Biochemist: How does a binder grip a helix whose face mixes small, nonpolar alanines with charged side chains that prefer water? That is the problem at this site on a TNase-like domain-containing protein from Alphaproteobacteria.

The target sequence is: MNHRLSFMLAAALLATALPAFAQPVHLTMCGNRPNTADKTCLVDGDTLWLHGENIRLKDFDTPEPQTAICGGAAEVALAHKASARMLELLNGNDWTIERFGTDGTRSKRRVATIRIDGRDVGDILIEEGLARRWPNGKEWWCAQ

The starting minibinder, 72 residues long, is: SRDERAYANGLAVQRLLEDFIPELKEKAAASGGDMAEQFRMFLPIAQNMLKAQRAENPRLRRAAERSRRRRQ

Backbone model:
Amino acid sequence: MNHRLSFMLAAALLATALPAFAQPVHLTMCGNRPNTADKTCLVDGDTLWLHGENIRLKDFDTPEPQTAICGGAAEVALAHKASARMLELLNGNDWTIERFGTDGTRSKRRVATIRIDGRDVGDILIEEGLARRWPNGKEWWCAQ
Amino acid sequence: SRDERAYANGLAVQRLLEDFIPELKEKAAASGGDMAEQFRMFLPIAQNMLKAQRAENPRLRRAAERSRRRRQ
């Protein structure tokens, strides 16, 4: 007498959500790089490119390293400090980005907020003396 | 006067760069790989700016002194 043994092999498909391989975005200073679809680099302490998207960080302002320099050499030196610090922050930490609309310039840059552990990186730079609150904070690096 | 402010600003720039350069060196030494390279990238920029400011500040001082004497 043959017994039918029906074993259902329940292949438990563990739908493992594969961890997104979150390689940190590796930013360098943009320099004179062209605006390609993969452009990913830092312009200054408040402006960057991510995969061809030009991003202006919301609600803070860093010194200008090149044009419209109101503070002369002091502004340039602070601009380099702010850029170096932003590279350190974004390359050394996990972060999130919250996108808003575009700005009102002809460039139509993406307005966004980047956060490390929930803290706006603009707040970090302001606390360290490398940025001011935009638009009403004093641009203290300008000559009087 | 404008000349006196320019000299004060030049001294402030010199101090800022004198503080920034050792910070960059320290962070480059404490970092590995690509992070160290990024800190080292700013070093020649900051060093060249400091050299230029140190060469300029005596000129700014003399201009500030001339401006002060003209008011006396």

Structural biologist: The structures and binding effects may be plausible, but all are computed rather than measured.

Biochemist: What happens with isoleucine in place of Val13, in the binder's first helix?

Structural biologist: Val13 rests on the target's Ala73 and Ala74. Predicted binding is weaker, so the starting sequence remains the working design. Isoleucine keeps only Ala74, suggesting that its extra carbon spoils a close fit.

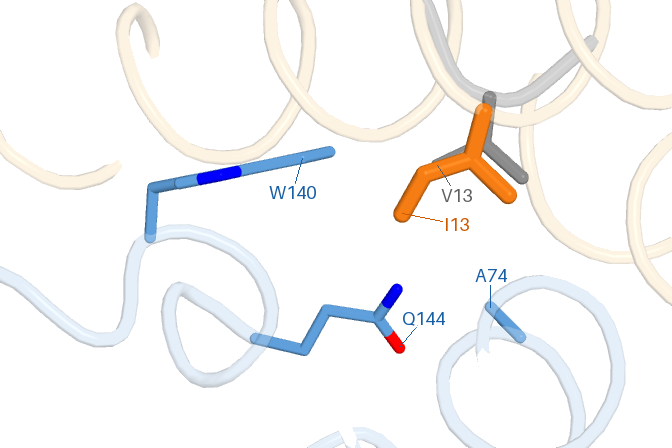
Isoleucine in place of Val13 near target Ala74, Trp140 and Gln144, with the old binder overlaid on the new pose, the old side chain gray, the new orange and target residues blue. The close-ups each come from a single predicted structure, whose polar contacts are dashed; only those that persist from model to model count as bonds in the text.

Biochemist: And tryptophan in place of Phe20, further along that helix?

Structural biologist: Phe20 lies against the target's His80, Lys81 and Ala84. Computed binding goes up, and this mutant becomes the working design. Tryptophan covers His80 and Lys81, perhaps more fully with its broader ring. Elsewhere, binder Asn9 gains a hydrogen bond to the target backbone at Ala143, while binder Val13 and Leu16 lose target Ala73 and Ala77, respectively.

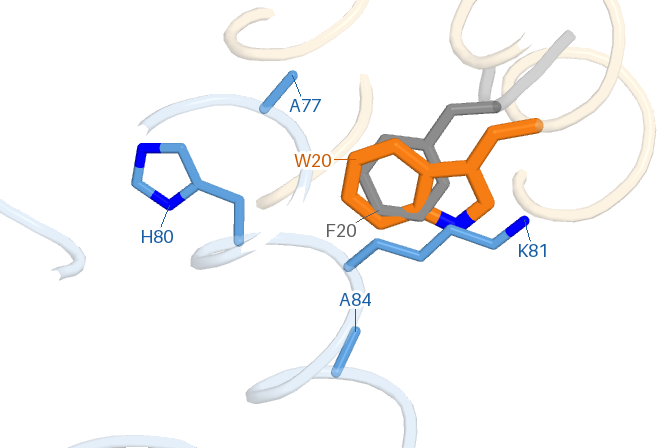
Tryptophan in place of Phe20, with target Ala77, His80, Lys81 and Ala84.

Biochemist: In the second helix, what about lysine in place of Phe42 and valine in place of Met49?

Structural biologist: Phe42 nestles among the target's Met29, His80, Ser83, Ala84 and Leu87, and Met49 meets its Val76 and Ala77. The pair is predicted to be deleterious and is dropped. Lysine hydrogen-bonds to His80 and Ser83 but leaves Met29 and Leu87, while valine trades Val76 for Ala73. Lost nonpolar packing may outweigh the new bonds, though either swap could be responsible.

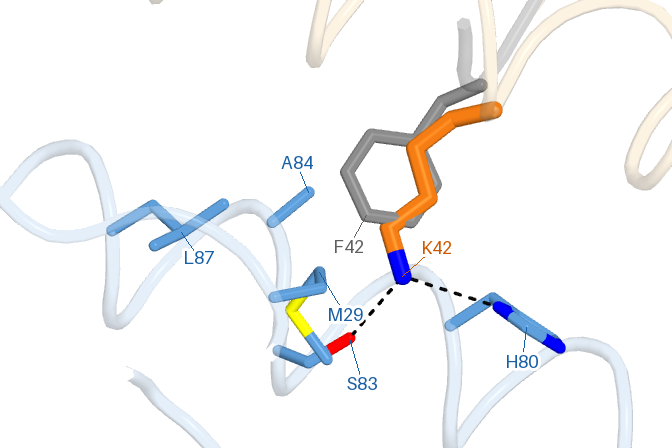
Lysine in place of Phe42, with target Met29, His80, Ser83, Ala84 and Leu87.

Biochemist: How does tryptophan in place of Val13 fare?

Structural biologist: Valine now touches just Ala74 on the target. Computed binding goes down sharply, so valine stays. Tryptophan reaches target Ala74 and Leu78, but binder Leu16 loses Leu78, as though the big ring crowds out its neighbor.

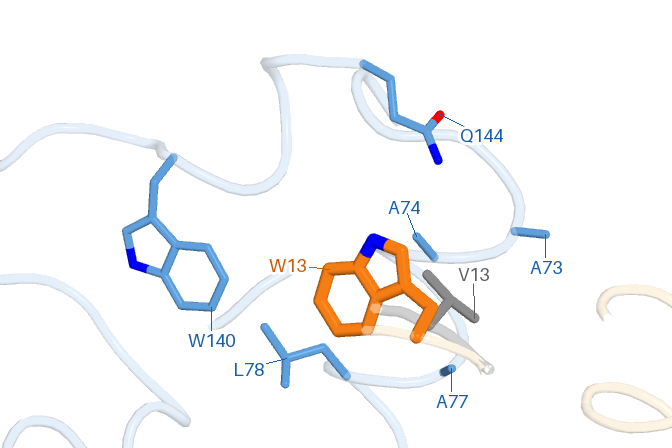
Tryptophan in place of Val13, with target Ala73, Ala74, Ala77, Leu78, Trp140 and Gln144.

Biochemist: What about leucine in place of Trp20?

Structural biologist: The ring lies over target His80 and Lys81. Predicted binding is far weaker, and tryptophan is retained. No reliable bound arrangement emerges, so I can only infer that leucine offers too little flat surface.

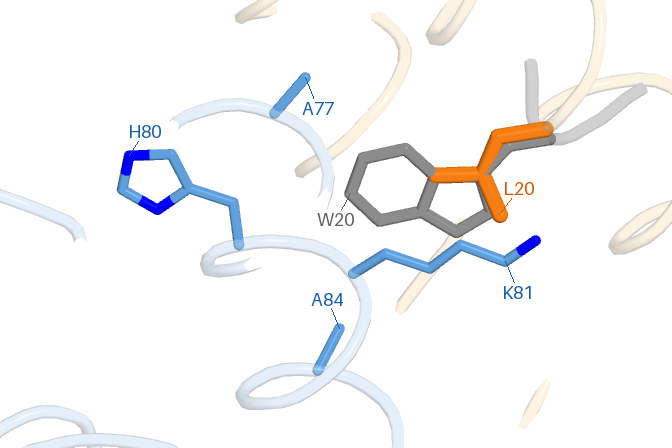
Leucine in place of Trp20, with target Ala77, His80, Lys81 and Ala84.

Biochemist: And phenylalanine in place of Val13?

Structural biologist: Valine's partner is still target Ala74. This swap is predicted to be strongly deleterious and is discarded. The ring touches target Ala73, Ala74 and Ala77, yet binder Asn9 and Gln38 lose their hydrogen bonds to the target backbone. Added bulk here probably shifts the rest of the binder.

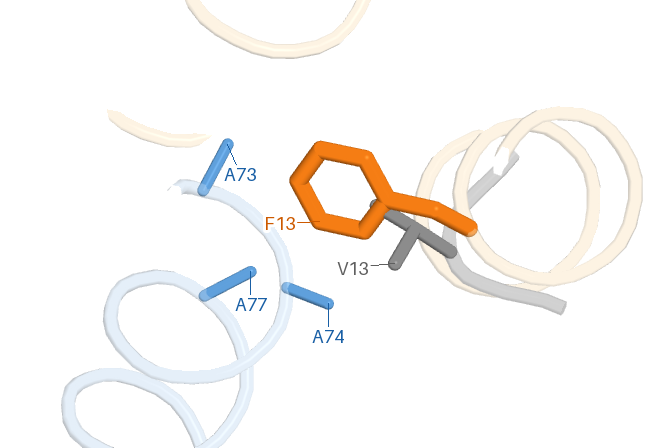
Phenylalanine in place of Val13, with target Ala73, Ala74 and Ala77.

Biochemist: What does arginine in place of Glu26 do?

Structural biologist: Glu26, in the first helix, has no lasting contact with the target. Predicted binding is stronger, and arginine joins the working design. It has no steady partner either, although binder Val13 regains target Ala73. The contacts don't really explain the gain; longer-range electrostatics might.

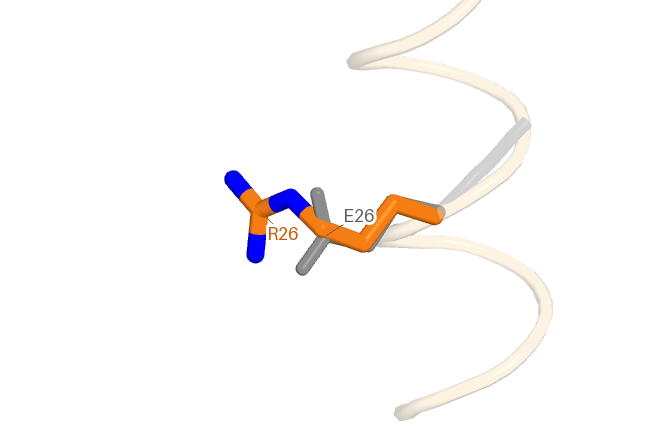
Arginine in place of Glu26, with no target residue close enough to draw.

Biochemist: Suppose the binder has serine in place of Trp20.

Structural biologist: In this working design, tryptophan spans target His80, Lys81 and Ala84. Computed binding goes down steeply, so the swap is left out. The mutant has no trustworthy pose, plausibly because a small polar group cannot replace the ring's packing.

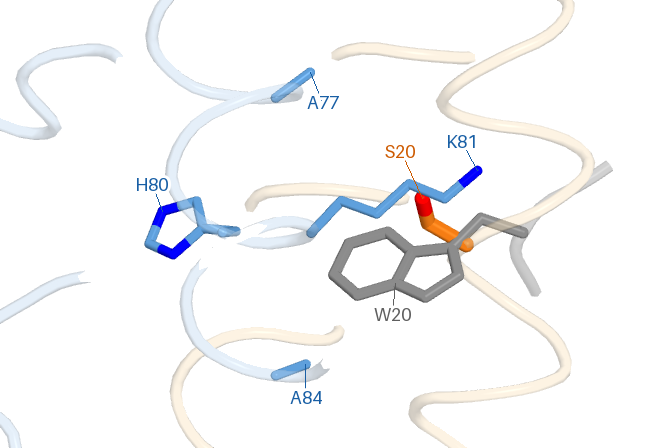
Serine in place of Trp20, with target Ala77, His80, Lys81 and Ala84.

Biochemist: How about tyrosine in place of Ile45, in the second helix?

Structural biologist: Ile45 leans on target His80. Predicted binding is much weaker, and isoleucine stays. Tyrosine still meets His80, and binder Met49 now does too, so no lost contact accounts for it. The ring may simply fit poorly.

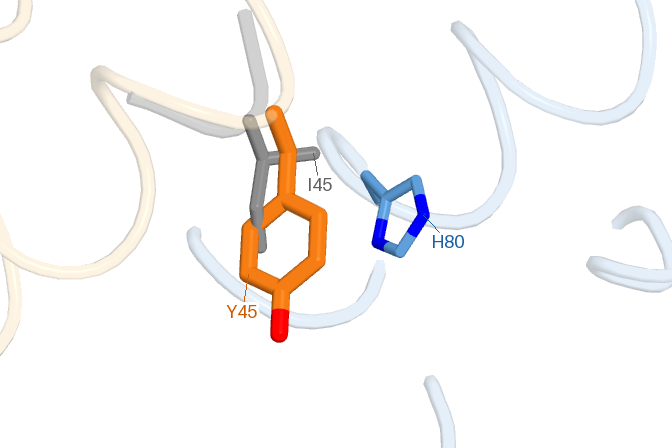
Tyrosine in place of Ile45, with target His80.

Biochemist: And alanine in place of Glu65?

Structural biologist: Glu65 sits late in the second helix, without a steady target partner. The swap is predicted to be neutral and isn't carried forward. Alanine has no partner either, which is probably why it matters so little.

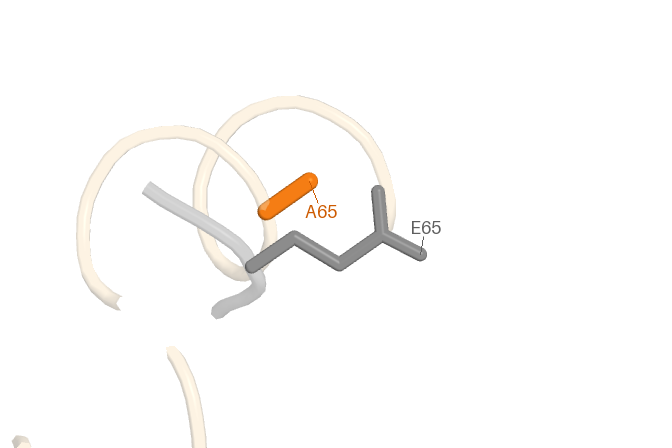
Alanine in place of Glu65, with no target residue near enough to show.

Biochemist: What comes of aspartate in place of Phe39 together with glutamine in place of Met41?

Structural biologist: From the second helix, Phe39 touches target Glu88, and Met41 target Met29. Computed binding goes far down, so neither swap is kept. Both contacts vanish, and binder Lys27 stops resting against Glu88. Charge repulsion between aspartate and Glu88, or lost nonpolar cover, could explain it, but the two swaps can't be separated.

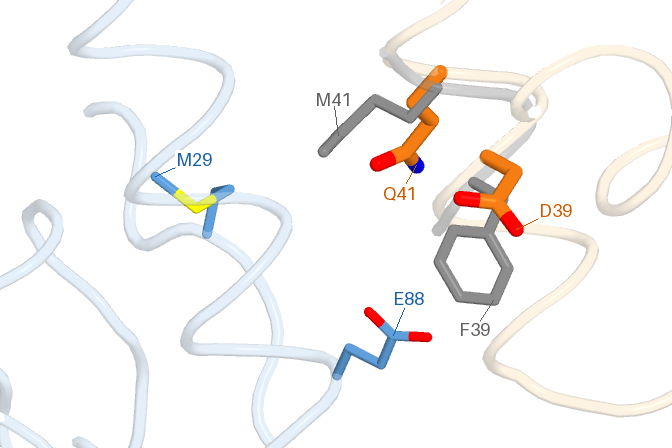
Glutamine in place of Met41 and aspartate in place of Phe39, with target Met29 and Glu88.

Biochemist: What about phenylalanine in place of Trp20 with lysine in place of Ile45?

Structural biologist: Both old residues touch target His80, and tryptophan also reaches Lys81 and Ala84. Predicted binding is far weaker, leaving the working design unchanged. The new residues keep those partners, while binder Gln38 moves its hydrogen bond from the backbone of target Leu27 to that of Met29. That explains little. The smaller ring and the cost of partly burying a charge may both contribute.

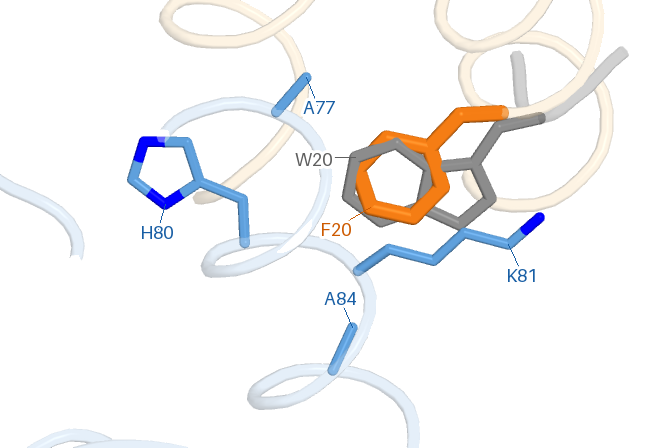
Phenylalanine in place of Trp20, with target Ala77, His80, Lys81 and Ala84.

Biochemist: And threonine in place of Asp34, plus leucine in place of Phe42?

Structural biologist: Asp34, early in the second helix, meets target His26, while Phe42 occupies the patch between target Met29, His80 and Leu87. The mutant is predicted to be highly deleterious and is set aside. Threonine only grazes target Leu27, Thr28 and Asn91, and leucine retains just His80. Binder Met35 picks up Leu87, but Phe39 and Met41 lose their target partners. I suspect an underfilled patch, though threonine may share the blame.

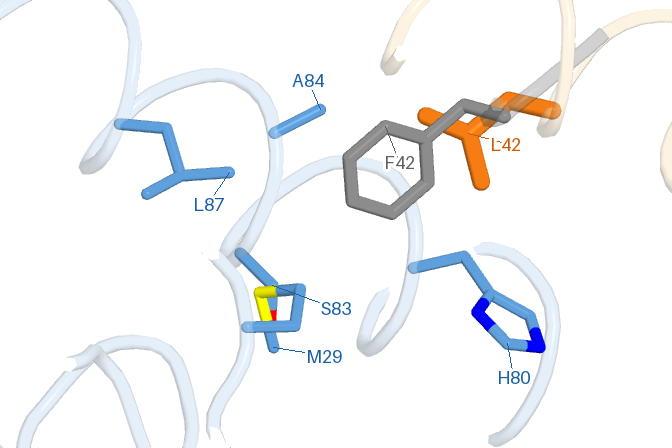
Leucine in place of Phe42, with target Met29, His80, Ser83, Ala84 and Leu87.

Biochemist: What happens with glutamate in place of Gln38, in the same helix?

Structural biologist: Gln38 hydrogen-bonds to the target's Asn91 and Leu27 backbone. Computed binding is essentially unchanged, and the swap isn't adopted. Glutamate loses both bonds and lies against target Thr28, while binder Asn9 gains target Gln144. The new packing may offset the loss, or the bonds may be worth little in competition with water.

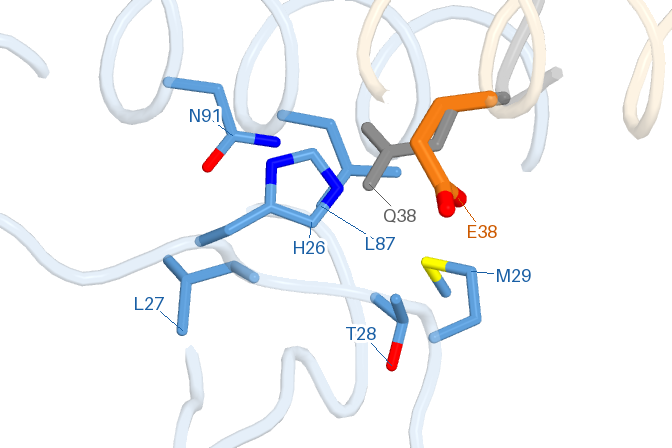
Glutamate in place of Gln38, with target His26, Leu27, Thr28, Met29, Leu87 and Asn91.

Biochemist: How does asparagine in place of Phe42 fare?

Structural biologist: The ring bridges target Met29 and the helix from His80 to Leu87. Predicted binding is much weaker, so phenylalanine stays. Asparagine merely brushes target Ala84, and binder Val13 and Met41 lose target Ala73 and Met29, respectively. This single swap supports the idea that the patch needs a large nonpolar group.

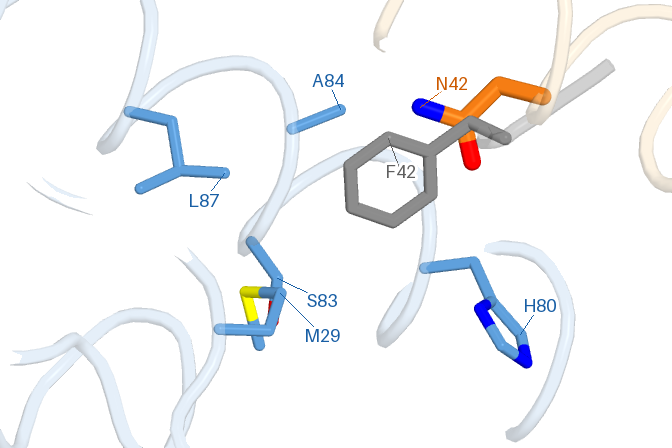
Asparagine in place of Phe42, with target Met29, His80, Ser83, Ala84 and Leu87.

Biochemist: And methionine in place of Ala12, with aspartate in place of Gln38?

Structural biologist: Ala12, in the first helix, has no steady partner, and Gln38 bonds to target Leu27 and Asn91. The pair is predicted to be beneficial, and both enter the working design. Methionine only skims target Ala74, aspartate hydrogen-bonds to target His26 and Asn91, and binder Met35 gains target Gly92. The shorter side chain may place its carboxylate well, but neither swap can take sole credit.

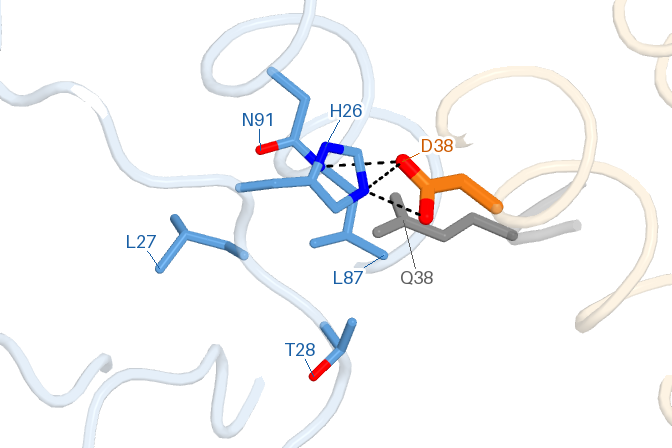
Aspartate in place of Gln38, with target His26, Leu27, Thr28, Leu87 and Asn91.

Biochemist: Which design comes out best overall?

Structural biologist: The one carrying Met12, Trp20, Arg26 and Asp38. Its predicted binding is far stronger than the starting design's, and its interface is modelled with confidence.

Its sequence is: SRDERAYANGLMVQRLLEDWIPELKRKAAASGGDMAEDFRMFLPIAQNMLKAQRAENPRLRRAAERSRRRRQ

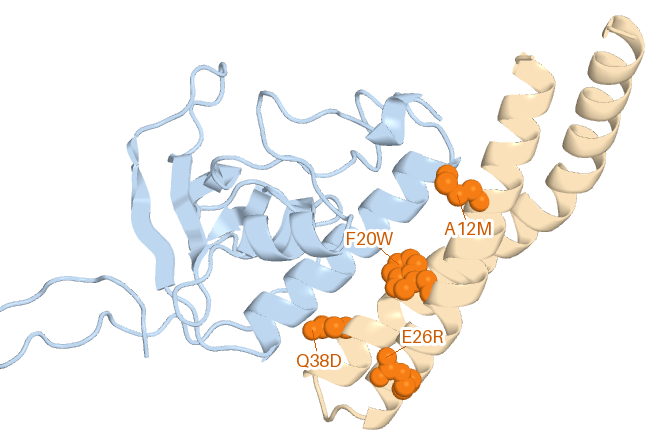
The whole final complex, with the target pale blue, the binder pale orange and side chains that differ from the start as orange spheres.

Biochemist: So what does this target want from a binder?

Structural biologist: The predictions favor two aromatic anchors around the target's His80: tryptophan at binder position 20 and phenylalanine at 42. They favor compact valine at 13 against the target's alanines, and isoleucine over tyrosine or lysine at 45. Nonpolar Phe39, Met41 and Met49 look worth keeping, though that evidence comes from paired swaps.

At the edges, the favored binder has Lys27 in a salt bridge with target Glu88, arginine at 26, and, in combination with Met12, aspartate at 38 bonding to target His26 and Asn91. The predictions argue against extra bulk at 13, smaller or polar residues at either anchor, and trading nonpolar packing for charge in the middle of the interface.